# Swapping residues in an antibody Fv against bacterial serine acetyltransferase

Target, bacterial serine acetyltransferase: MTSRKVGESFLFDVREDMRLILSYEGRSMDAKNILWAILACDAYMLLFTFRLRMLCKKYRIPFLNRLLRMFQTVFYAIELGNGIHLDHGVYFVHTLGTVVGGDARIGEGCVFFGNNTIGAARFQGSPVLERHVVIGAGVRVIGKINIGEESYLGANAVVVDDIPADWSTPPSFTASLGIP

Starting Fv, numbered sequentially along each chain: VH: EVQLQESGPSLVKPSQTLSLTCSVTGDSIAYRKWSWIRKFPGNKLEYMGYITLLGSTFYHPSLKSRISITRDTSKNQYYLQLNSVTTEDTATYYCASYSFSVWGAGTTVTVSS VL: DIVLTQSPATLSVTPGDSVSLSCRASQSVGKYFHWYQQKSHESPRLLIKYATTLESGIPSRFSGSGSGTDFTLSINSVETEDFGMYFCQQTYSQNPTFGGGTKLEIK

Predicted starting complex, target first:
Amino acid sequence: MTSRKVGESFLFDVREDMRLILSYEGRSMDAKNILWAILACDAYMLLFTFRLRMLCKKYRIPFLNRLLRMFQTVFYAIELGNGIHLDHGVYFVHTLGTVVGGDARIGEGCVFFGNNTIGAARFQGSPVLERHVVIGAGVRVIGKINIGEESYLGANAVVVDDIPADWSTPPSFTASLGIP
Amino acid sequence: EVQLQESGPSLVKPSQTLSLTCSVTGDSIAYRKWSWIRKFPGNKLEYMGYITLLGSTFYHPSLKSRISITRDTSKNQYYLQLNSVTTEDTATYYCASYSFSVWGAGTTVTVSS
Amino acid sequence: DIVLTQSPATLSVTPGDSVSLSCRASQSVGKYFHWYQQKSHESPRLLIKYATTLESGIPSRFSGSGSGTDFTLSINSVETEDFGMYFCQQTYSQNPTFGGGTKLEIK
Repeated sequence: MTSRKVGESFLFDVREDMRLILSYEGRSMDAKNILWAILACDAYMLLFTFRLRMLCKKYRIPFLNRLLRMFQTVFYAIELGNGIHLDHGVYFVHTLGTVVGGDARIGEGCVFFGNNTIGAARFQGSPVLERHVVIGAGVRVIGKINIGEESYLGANAVVVDDIPADWSTPPSFTASLGIP
Repeated sequence: EVQLQESGPSLVKPSQTLSLTCSVTGDSIAYRKWSWIRKFPGNKLEYMGYITLLGSTFYHPSLKSRISITRDTSKNQYYLQLNSVTTEDTATYYCASYSFSVWGAGTTVTVSS
Repeated sequence: DIVLTQSPATLSVTPGDSVSLSCRASQSVGKYFHWYQQKSHESPRLLIKYATTLESGIPSRFSGSGSGTDFTLSINSVETEDFGMYFCQQTYSQNPTFGGGTKLEIK
């Protein structure tokens, strides 16, 4: 039988996001920690507001969608495009300076350390990040490329070619000019 | 190339704590997830748990009360501690990358009086 | 836990035969399914990842098929070096599980 996908149930999505984010923080799913996530965890509230934006898109409420996008930009300094897809538990450890644009697809449990760019090349499609990819601080992932699951992209890496699964780069690695 | 090697005692008495070390070469443990797996007599494999790049751990539910996985990034090592062992914990213990593409050689631990 | 059931438990063949090993999951695991070989006194060796993708360095006589709940490892023209244990594994859930194994032995 098919696995449960993002967008099938808003309540399931926000609960599953909570469970995964709390798990990354080493916290159980209890009332104290749920309150912590809502009040003190930017990663969770960013994702919650993104789920609301997708609900607004589904029910064609464009004004509220725009307001929520402005809220994210003002309070989290992040730009999440209208055409992107975030699976459950995508964890923005630091939100500042990140842009996810085009029709990028971000797999379950990907972790972003901040100041990241995930976007289309002008005449190419957008990246696909498989589940559990770690995106180091300052990393740029550009173009119609696939980043295999469990890969680690070291800080300030520039990635413009496919990365196989379970692949790691050192910090400041540049994969932009040919060699993966 | 990434290589993993287990080390630790081959014999542990019941009720004692089993402690194993996995030494990793060819990759940094700081930015990846690392696992412990054991194989019982009779060829049953059991996933014991893993440690993430954030230091969080996930453990098999049957072991959760007695298992601890830790790491030391400066030594490029990660560790298994299993408390209050019994003869049922006799197994070959393996460390492995979370993707299971690289496994250590394994170390056989016997729990016996 | 997601239970993986391997069959048969033992498969006796003559070198040169082609064989298929089966593994069934108690719920869908999508493509997050893998096959390992373990020879006596060795660690497990990854053969097939994501149900169908051959791991680098593994002979092309090995192939994997299936998705969801039913998976098959095929060995075309078994060689003497292929005898040993074969395990399936799912990594769909955070608690990965293994099948009970199929022993491939010389007849």

All structures and outcomes here were computed rather than measured, so real binding may differ.

## Step 1: Light S28T

Predicted affinity after light S28T stood about level with that of the starting design, which remained the reference. Neither serine nor threonine made a lasting target contact from this CDR-L1 position.

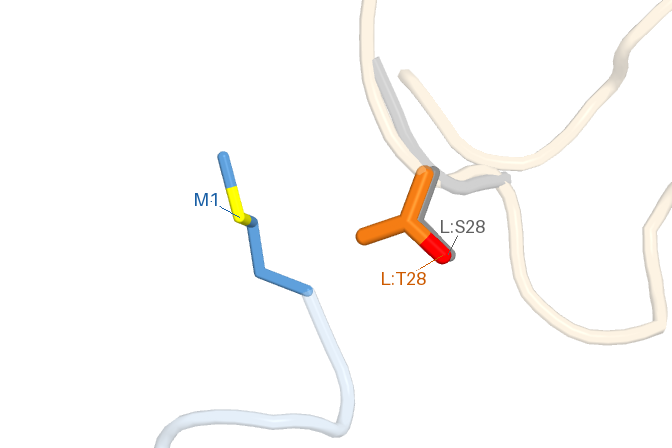
Light S28T near target Met1, with the old side chain in gray, the new one in orange and target residues in blue. Here and below, any dashes link polar atoms that lie close in one sampled model; a bond that most other predictions lack is treated as absent in the text.

## Step 2: Light S28M

Next to the reference, the light S28M variant was predicted to bind about equally well. The pose shifted, but even the longer methionine found no steady partner. Serine stayed.

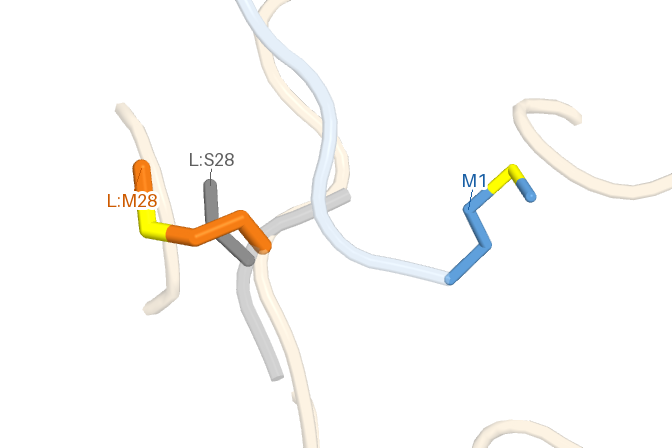
Light S28M near target Met1.

## Step 3: Light E55M

Carrying light E55M, the binder improved in predicted binding and became the reference. Neither side chain at this CDR-L2 position steadily touched the target. Elsewhere, light Lys49 gained a salt bridge to target Asp166 and heavy Leu54 met target Tyr24, while heavy Ser99 stopped resting against Asp166. Removing a nearby negative charge may have freed Lys49 to pair with the target.

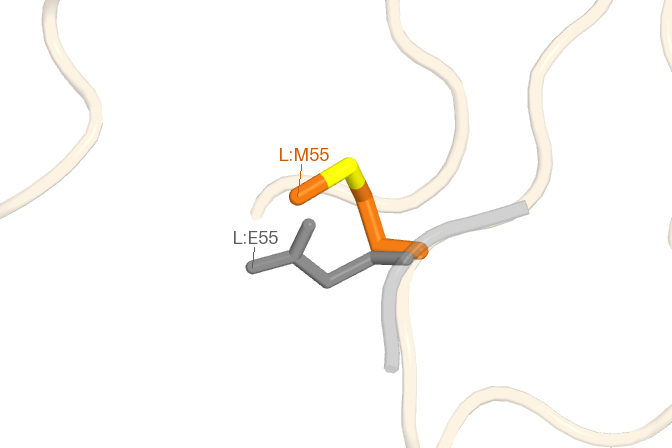
Light E55M, with no target residue close enough to draw.

## Step 4: Heavy Y31E

The sequence containing heavy Y31E was predicted to bind far more loosely and was dropped. In CDR-H1, Tyr31 had leaned against target Tyr152; with glutamate, the complex could not be modelled reliably. A charged group was probably a poor match for that aromatic surface.

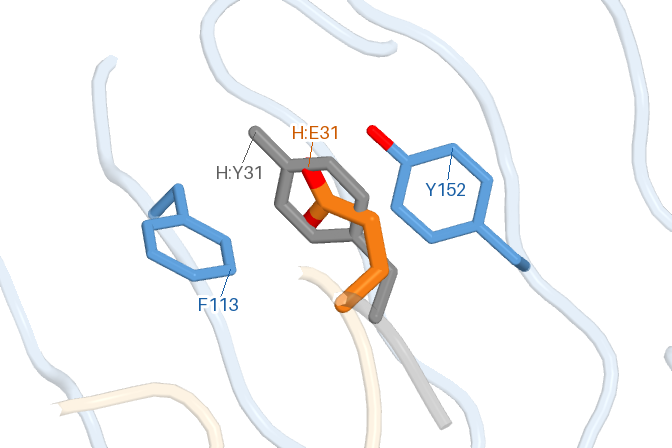
Heavy Y31E with target Phe113 and Tyr152.

## Step 5: Light G30L

Consider light G30L, which greatly improved predicted binding and became the reference. Glycine had offered no steady contact from CDR-L1, whereas leucine settled against target Phe12, plausibly burying hydrophobic surface.

The pose also shifted, so the gain may have reached beyond that contact. Heavy Tyr31 picked up target Val134, heavy Arg32 replaced heavy Lys33 as the salt-bridge partner of target Glu150, and Lys33 met target Tyr24.

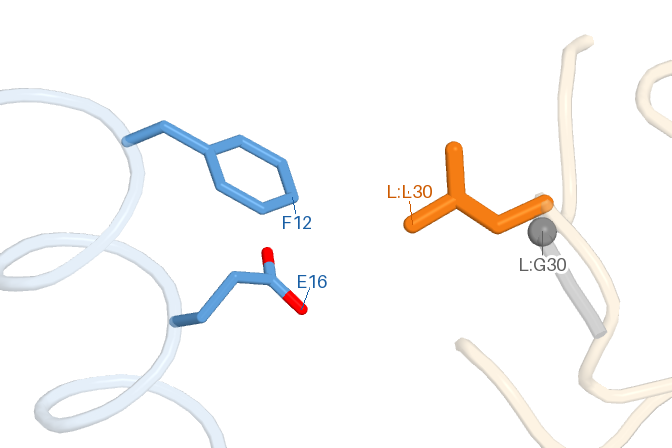
Light G30L with target Phe12 and Glu16, the old binder laid onto the new pose.

## Step 6: Light Y32L/Q94S

The predicted effect of light Y32L/Q94S on binding was strongly detrimental, and the pair was discarded. Tyr32 in CDR-L1 had hydrogen-bonded to target Arg19 and Glu108. Gln94 in CDR-L3 had bonded to the backbone of target Leu22, Arg27 and Ser28. Leucine cannot make side-chain hydrogen bonds and serine has less reach, but no dependable pose emerged and neither swap could be blamed alone.

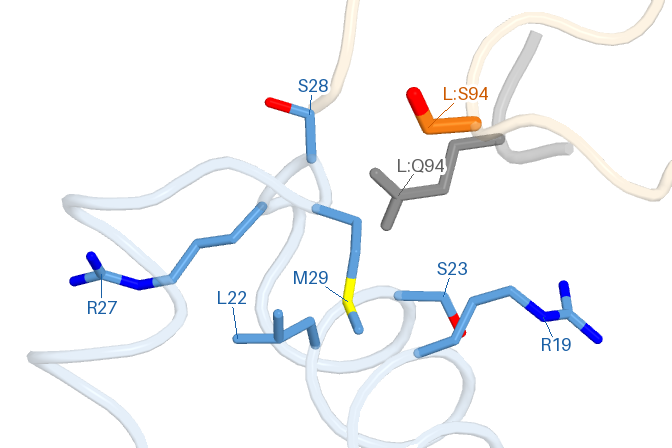
Light Q94S with target Arg19, Leu22, Ser23, Arg27, Ser28 and Met29.

## Step 7: Heavy S56G

Predicted affinity after heavy S56G stood roughly level with that of the reference, so serine stayed. This CDR-H2 residue had hydrogen-bonded to the backbone of target Glu25, while glycine only grazed Glu25 and Gly26. A new bond from heavy Ser99 to target Glu150 may have compensated.

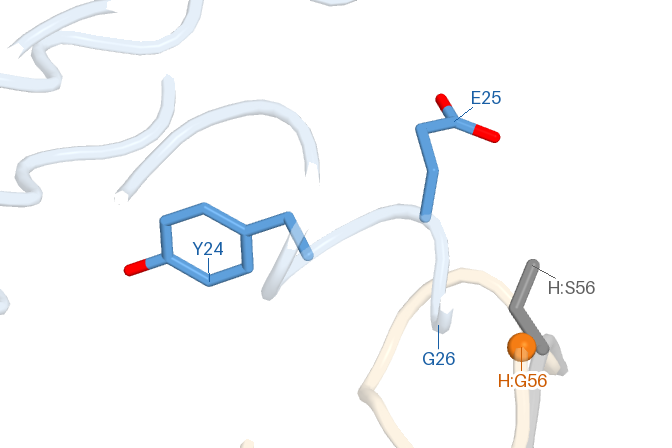
Heavy S56G with target Tyr24, Glu25 and Gly26.

## Step 8: Light Y92W

Next to the reference, the light Y92W variant was predicted to bind much worse and was set aside. Tryptophan still lay against target Glu16 and Arg19 from CDR-L3 and kept the backbone bond to Arg19, but tyrosine's hydrogen bond to Glu16 vanished. Heavy Tyr50 also lost a bond to target Ser23, suggesting that the bulkier ring disturbed the wider fit.

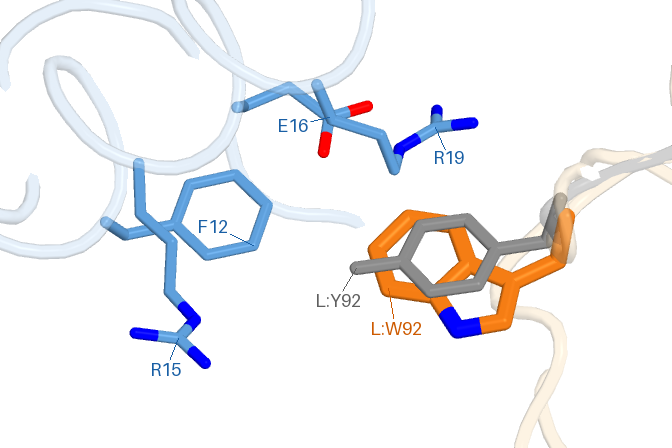
Light Y92W with target Phe12, Arg15, Glu16 and Arg19.

## Step 9: Heavy Y31M/light Y50E

Carrying heavy Y31M/light Y50E, the binder was impaired in predicted binding, and neither swap was kept. Heavy Tyr31 had covered target Phe113, Val134 and Tyr152; methionine retained only Tyr152. In CDR-L2, light Glu50 added a salt bridge to tyrosine's partner, target Arg131, but sat near the like charge of target Glu108. Lost coverage, repulsion or both could have been responsible.

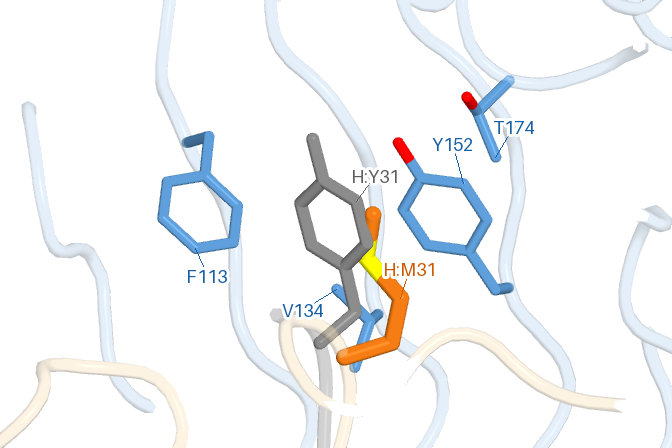
Heavy Y31M with target Phe113, Val134, Tyr152 and Thr174.

## Step 10: Light Y32Q

The sequence containing light Y32Q was predicted to bind more loosely, so tyrosine stayed. Glutamine preserved the hydrogen bond to target Glu108 but lost the one to target Arg19, along with the ring's close fit against both. One polar link apparently did only part of the job.

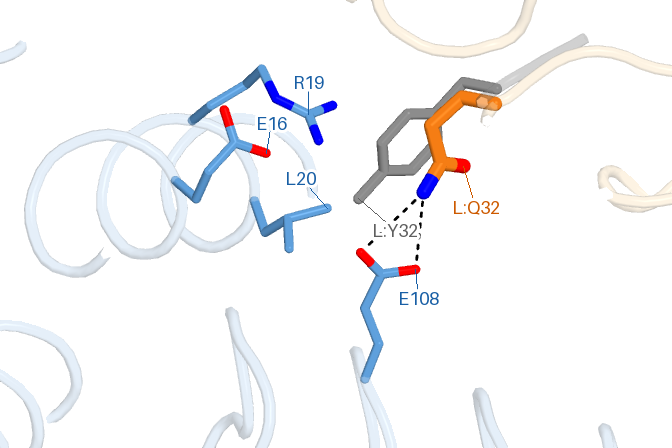
Light Y32Q with target Glu16, Arg19, Leu20 and Glu108.

## Step 11: Heavy Y31G

Consider heavy Y31G, which worsened predicted binding and was not retained. Glycine lost target Phe113 and merely brushed Val134 and Tyr152. Together with the glutamate result, this suggested that the patch favored a large, uncharged side chain.

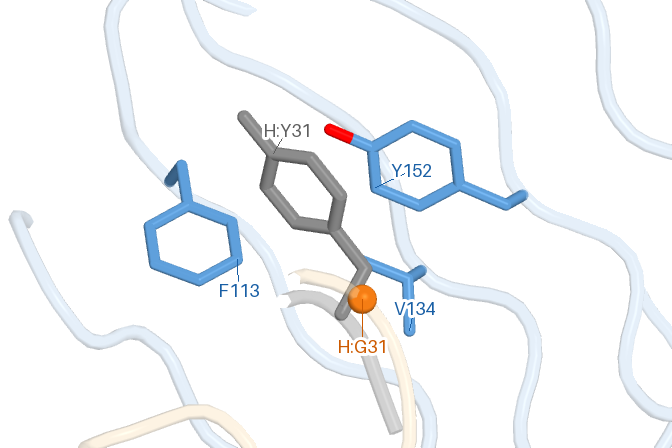
Heavy Y31G with target Phe113, Val134 and Tyr152.

## Step 12: Heavy Y50F

The predicted effect of heavy Y50F on binding was detrimental, leaving the reference unchanged. In CDR-H2, Tyr50 had hydrogen-bonded to both the backbone and side chain of target Ser23, which phenylalanine hardly reached. Nearby heavy Thr52 also lost its bond to the backbone of target Tyr24, so the hydroxyl probably helped seat this loop.

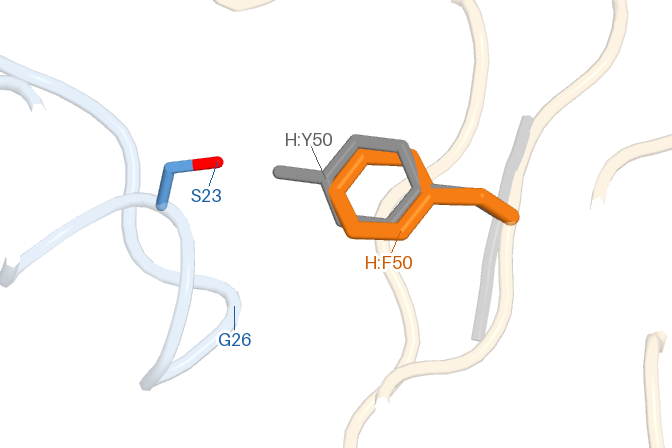
Heavy Y50F with target Ser23 and Gly26.

## Step 13: Heavy R32G/light Y50N

Predicted affinity after heavy R32G/light Y50N stood far below that of the reference, and both swaps were dropped. Heavy Arg32 in CDR-H1 had held target Glu150 through a salt bridge and a bond to its backbone, while light Tyr50 had rested on target Arg131. The variant had no trustworthy pose, and the two swaps' contributions could not be separated.

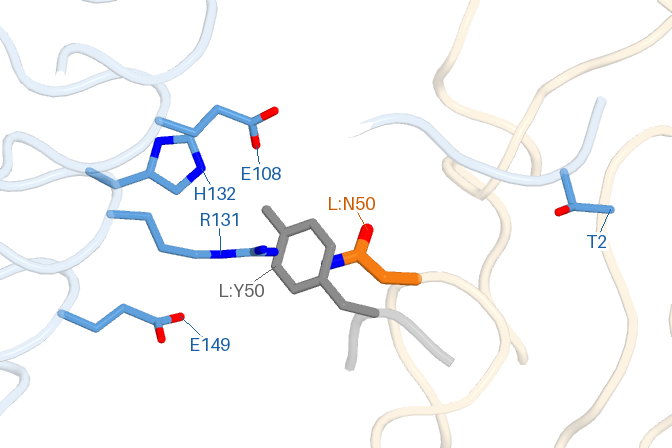
Light Y50N with target Thr2, Glu108, Arg131, His132 and Glu149.

## Step 14: Heavy T57E

Next to the reference, the heavy T57E variant was predicted to bind about as well, and threonine stayed. Both residues only skimmed target Gly26 from CDR-H2, so the added charge probably faced solvent.

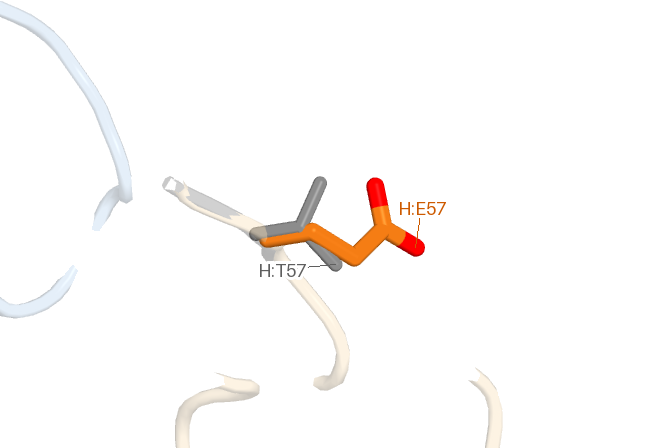
Heavy T57E, with no target residue close enough to draw.

## Step 15: Heavy S28N/Y98Q

Carrying heavy S28N/Y98Q, the binder improved in predicted binding and became the reference. Position 28 in CDR-H1 had no steady partner before or after. In CDR-H3, Tyr98 had grazed target Ser23, and glutamine lightly touched target His132 and Glu150. Several contacts disappeared, including heavy Arg32's salt bridge to Glu150. The contacts did not explain the gain, and neither swap was tested alone.

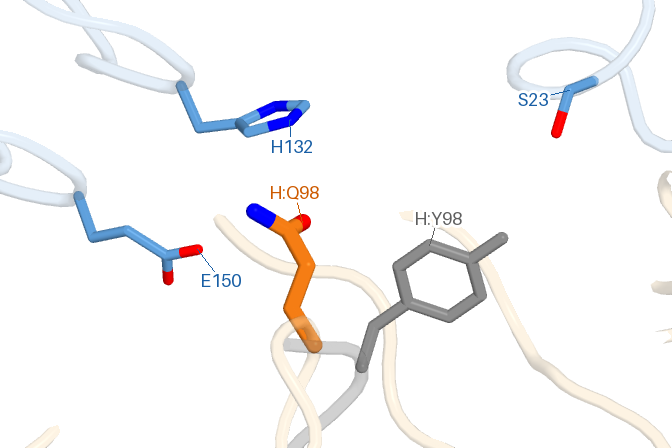
Heavy Y98Q with target Ser23, His132 and Glu150.

## Step 16: Light Y32F

The sequence containing light Y32F was predicted to bind far more loosely and was discarded. Without the hydroxyl that had bonded to target Arg19 and Glu108, the binder could not be placed with confidence. Glutamine had kept one bond and fared less badly, suggesting that hydrogen bonding mattered more here than the ring alone.

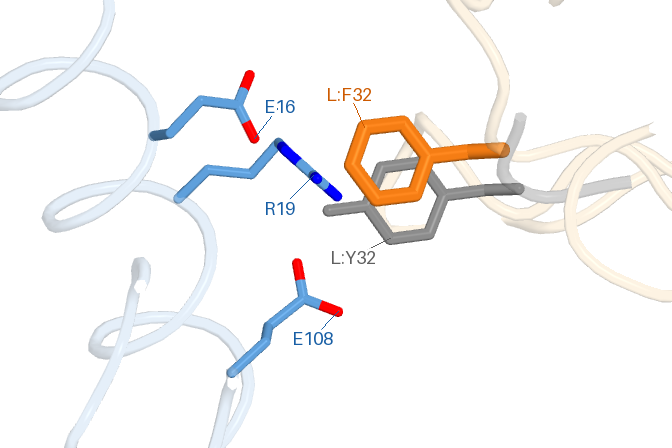
Light Y32F with target Glu16, Arg19 and Glu108.

## Step 17: Light Y50K

Consider light Y50K, which worsened predicted binding and was not kept. Tyrosine had lain against target Arg131, whereas lysine lost that fit and brought a positive charge close to it. Both changes probably counted.

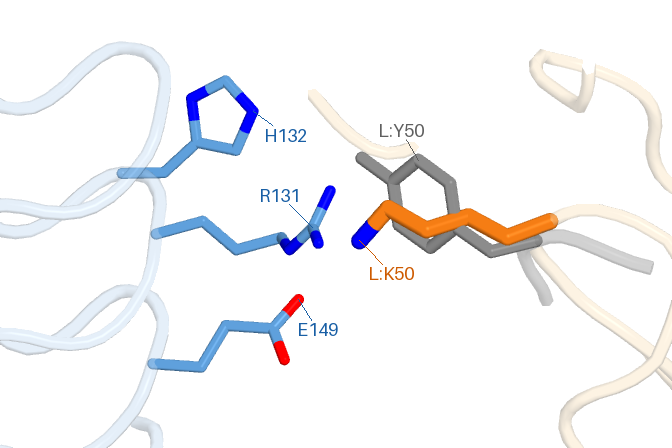
Light Y50K with target Arg131, His132 and Glu149.

## What the predictions favored

The best design combined light G30L/E55M with heavy S28N/Y98Q. It had a confidently modelled interface and was predicted to bind far better than the start.

Final sequence: VH: EVQLQESGPSLVKPSQTLSLTCSVTGDNIAYRKWSWIRKFPGNKLEYMGYITLLGSTFYHPSLKSRISITRDTSKNQYYLQLNSVTTEDTATYYCASQSFSVWGAGTTVTVSS VL: DIVLTQSPATLSVTPGDSVSLSCRASQSVLKYFHWYQQKSHESPRLLIKYATTLMSGIPSRFSGSGSGTDFTLSINSVETEDFGMYFCQQTYSQNPTFGGGTKLEIK

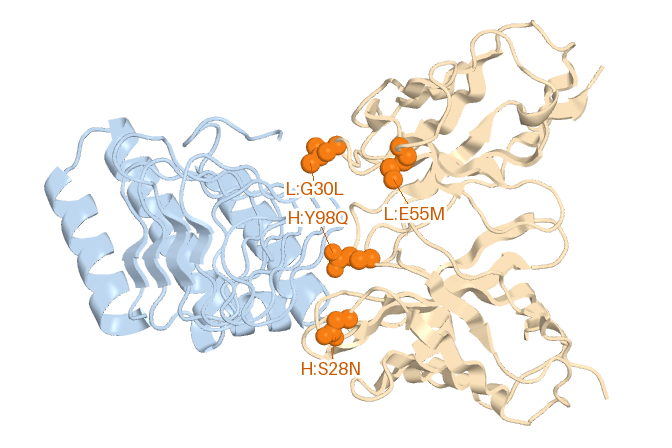
The final complex, with the target pale blue, the binder pale orange and side chains that differ from the start as orange spheres.

Along the target's helix, the predictions favored a hydrophobic side chain at light 30 against Phe12, and hydrogen-bonding tyrosines at three positions: light 92 for Glu16, light 32 for Arg19 and neighboring Glu108, and heavy 50 for Ser23.

Elsewhere, they favored large, uncharged side chains, with heavy Tyr31 against target Tyr152 and light Tyr50 against target Arg131. Heavy Leu53 and Leu54, though never varied, covered target Tyr24, Tyr91, Val93, Val111 and Phe113. Heavy Arg32 and light Gln94 bonded to the target backbone, and light Lys49 paired with target Glu149. Light 28 and heavy 56 and 57 tolerated the swaps tried.

The changes to avoid, by these predictions, were removing or replacing those three hydrogen-bonding tyrosines, even with another aromatic residue, stripping or negatively charging the side chain at heavy 31, and placing a positive charge beside target Arg131.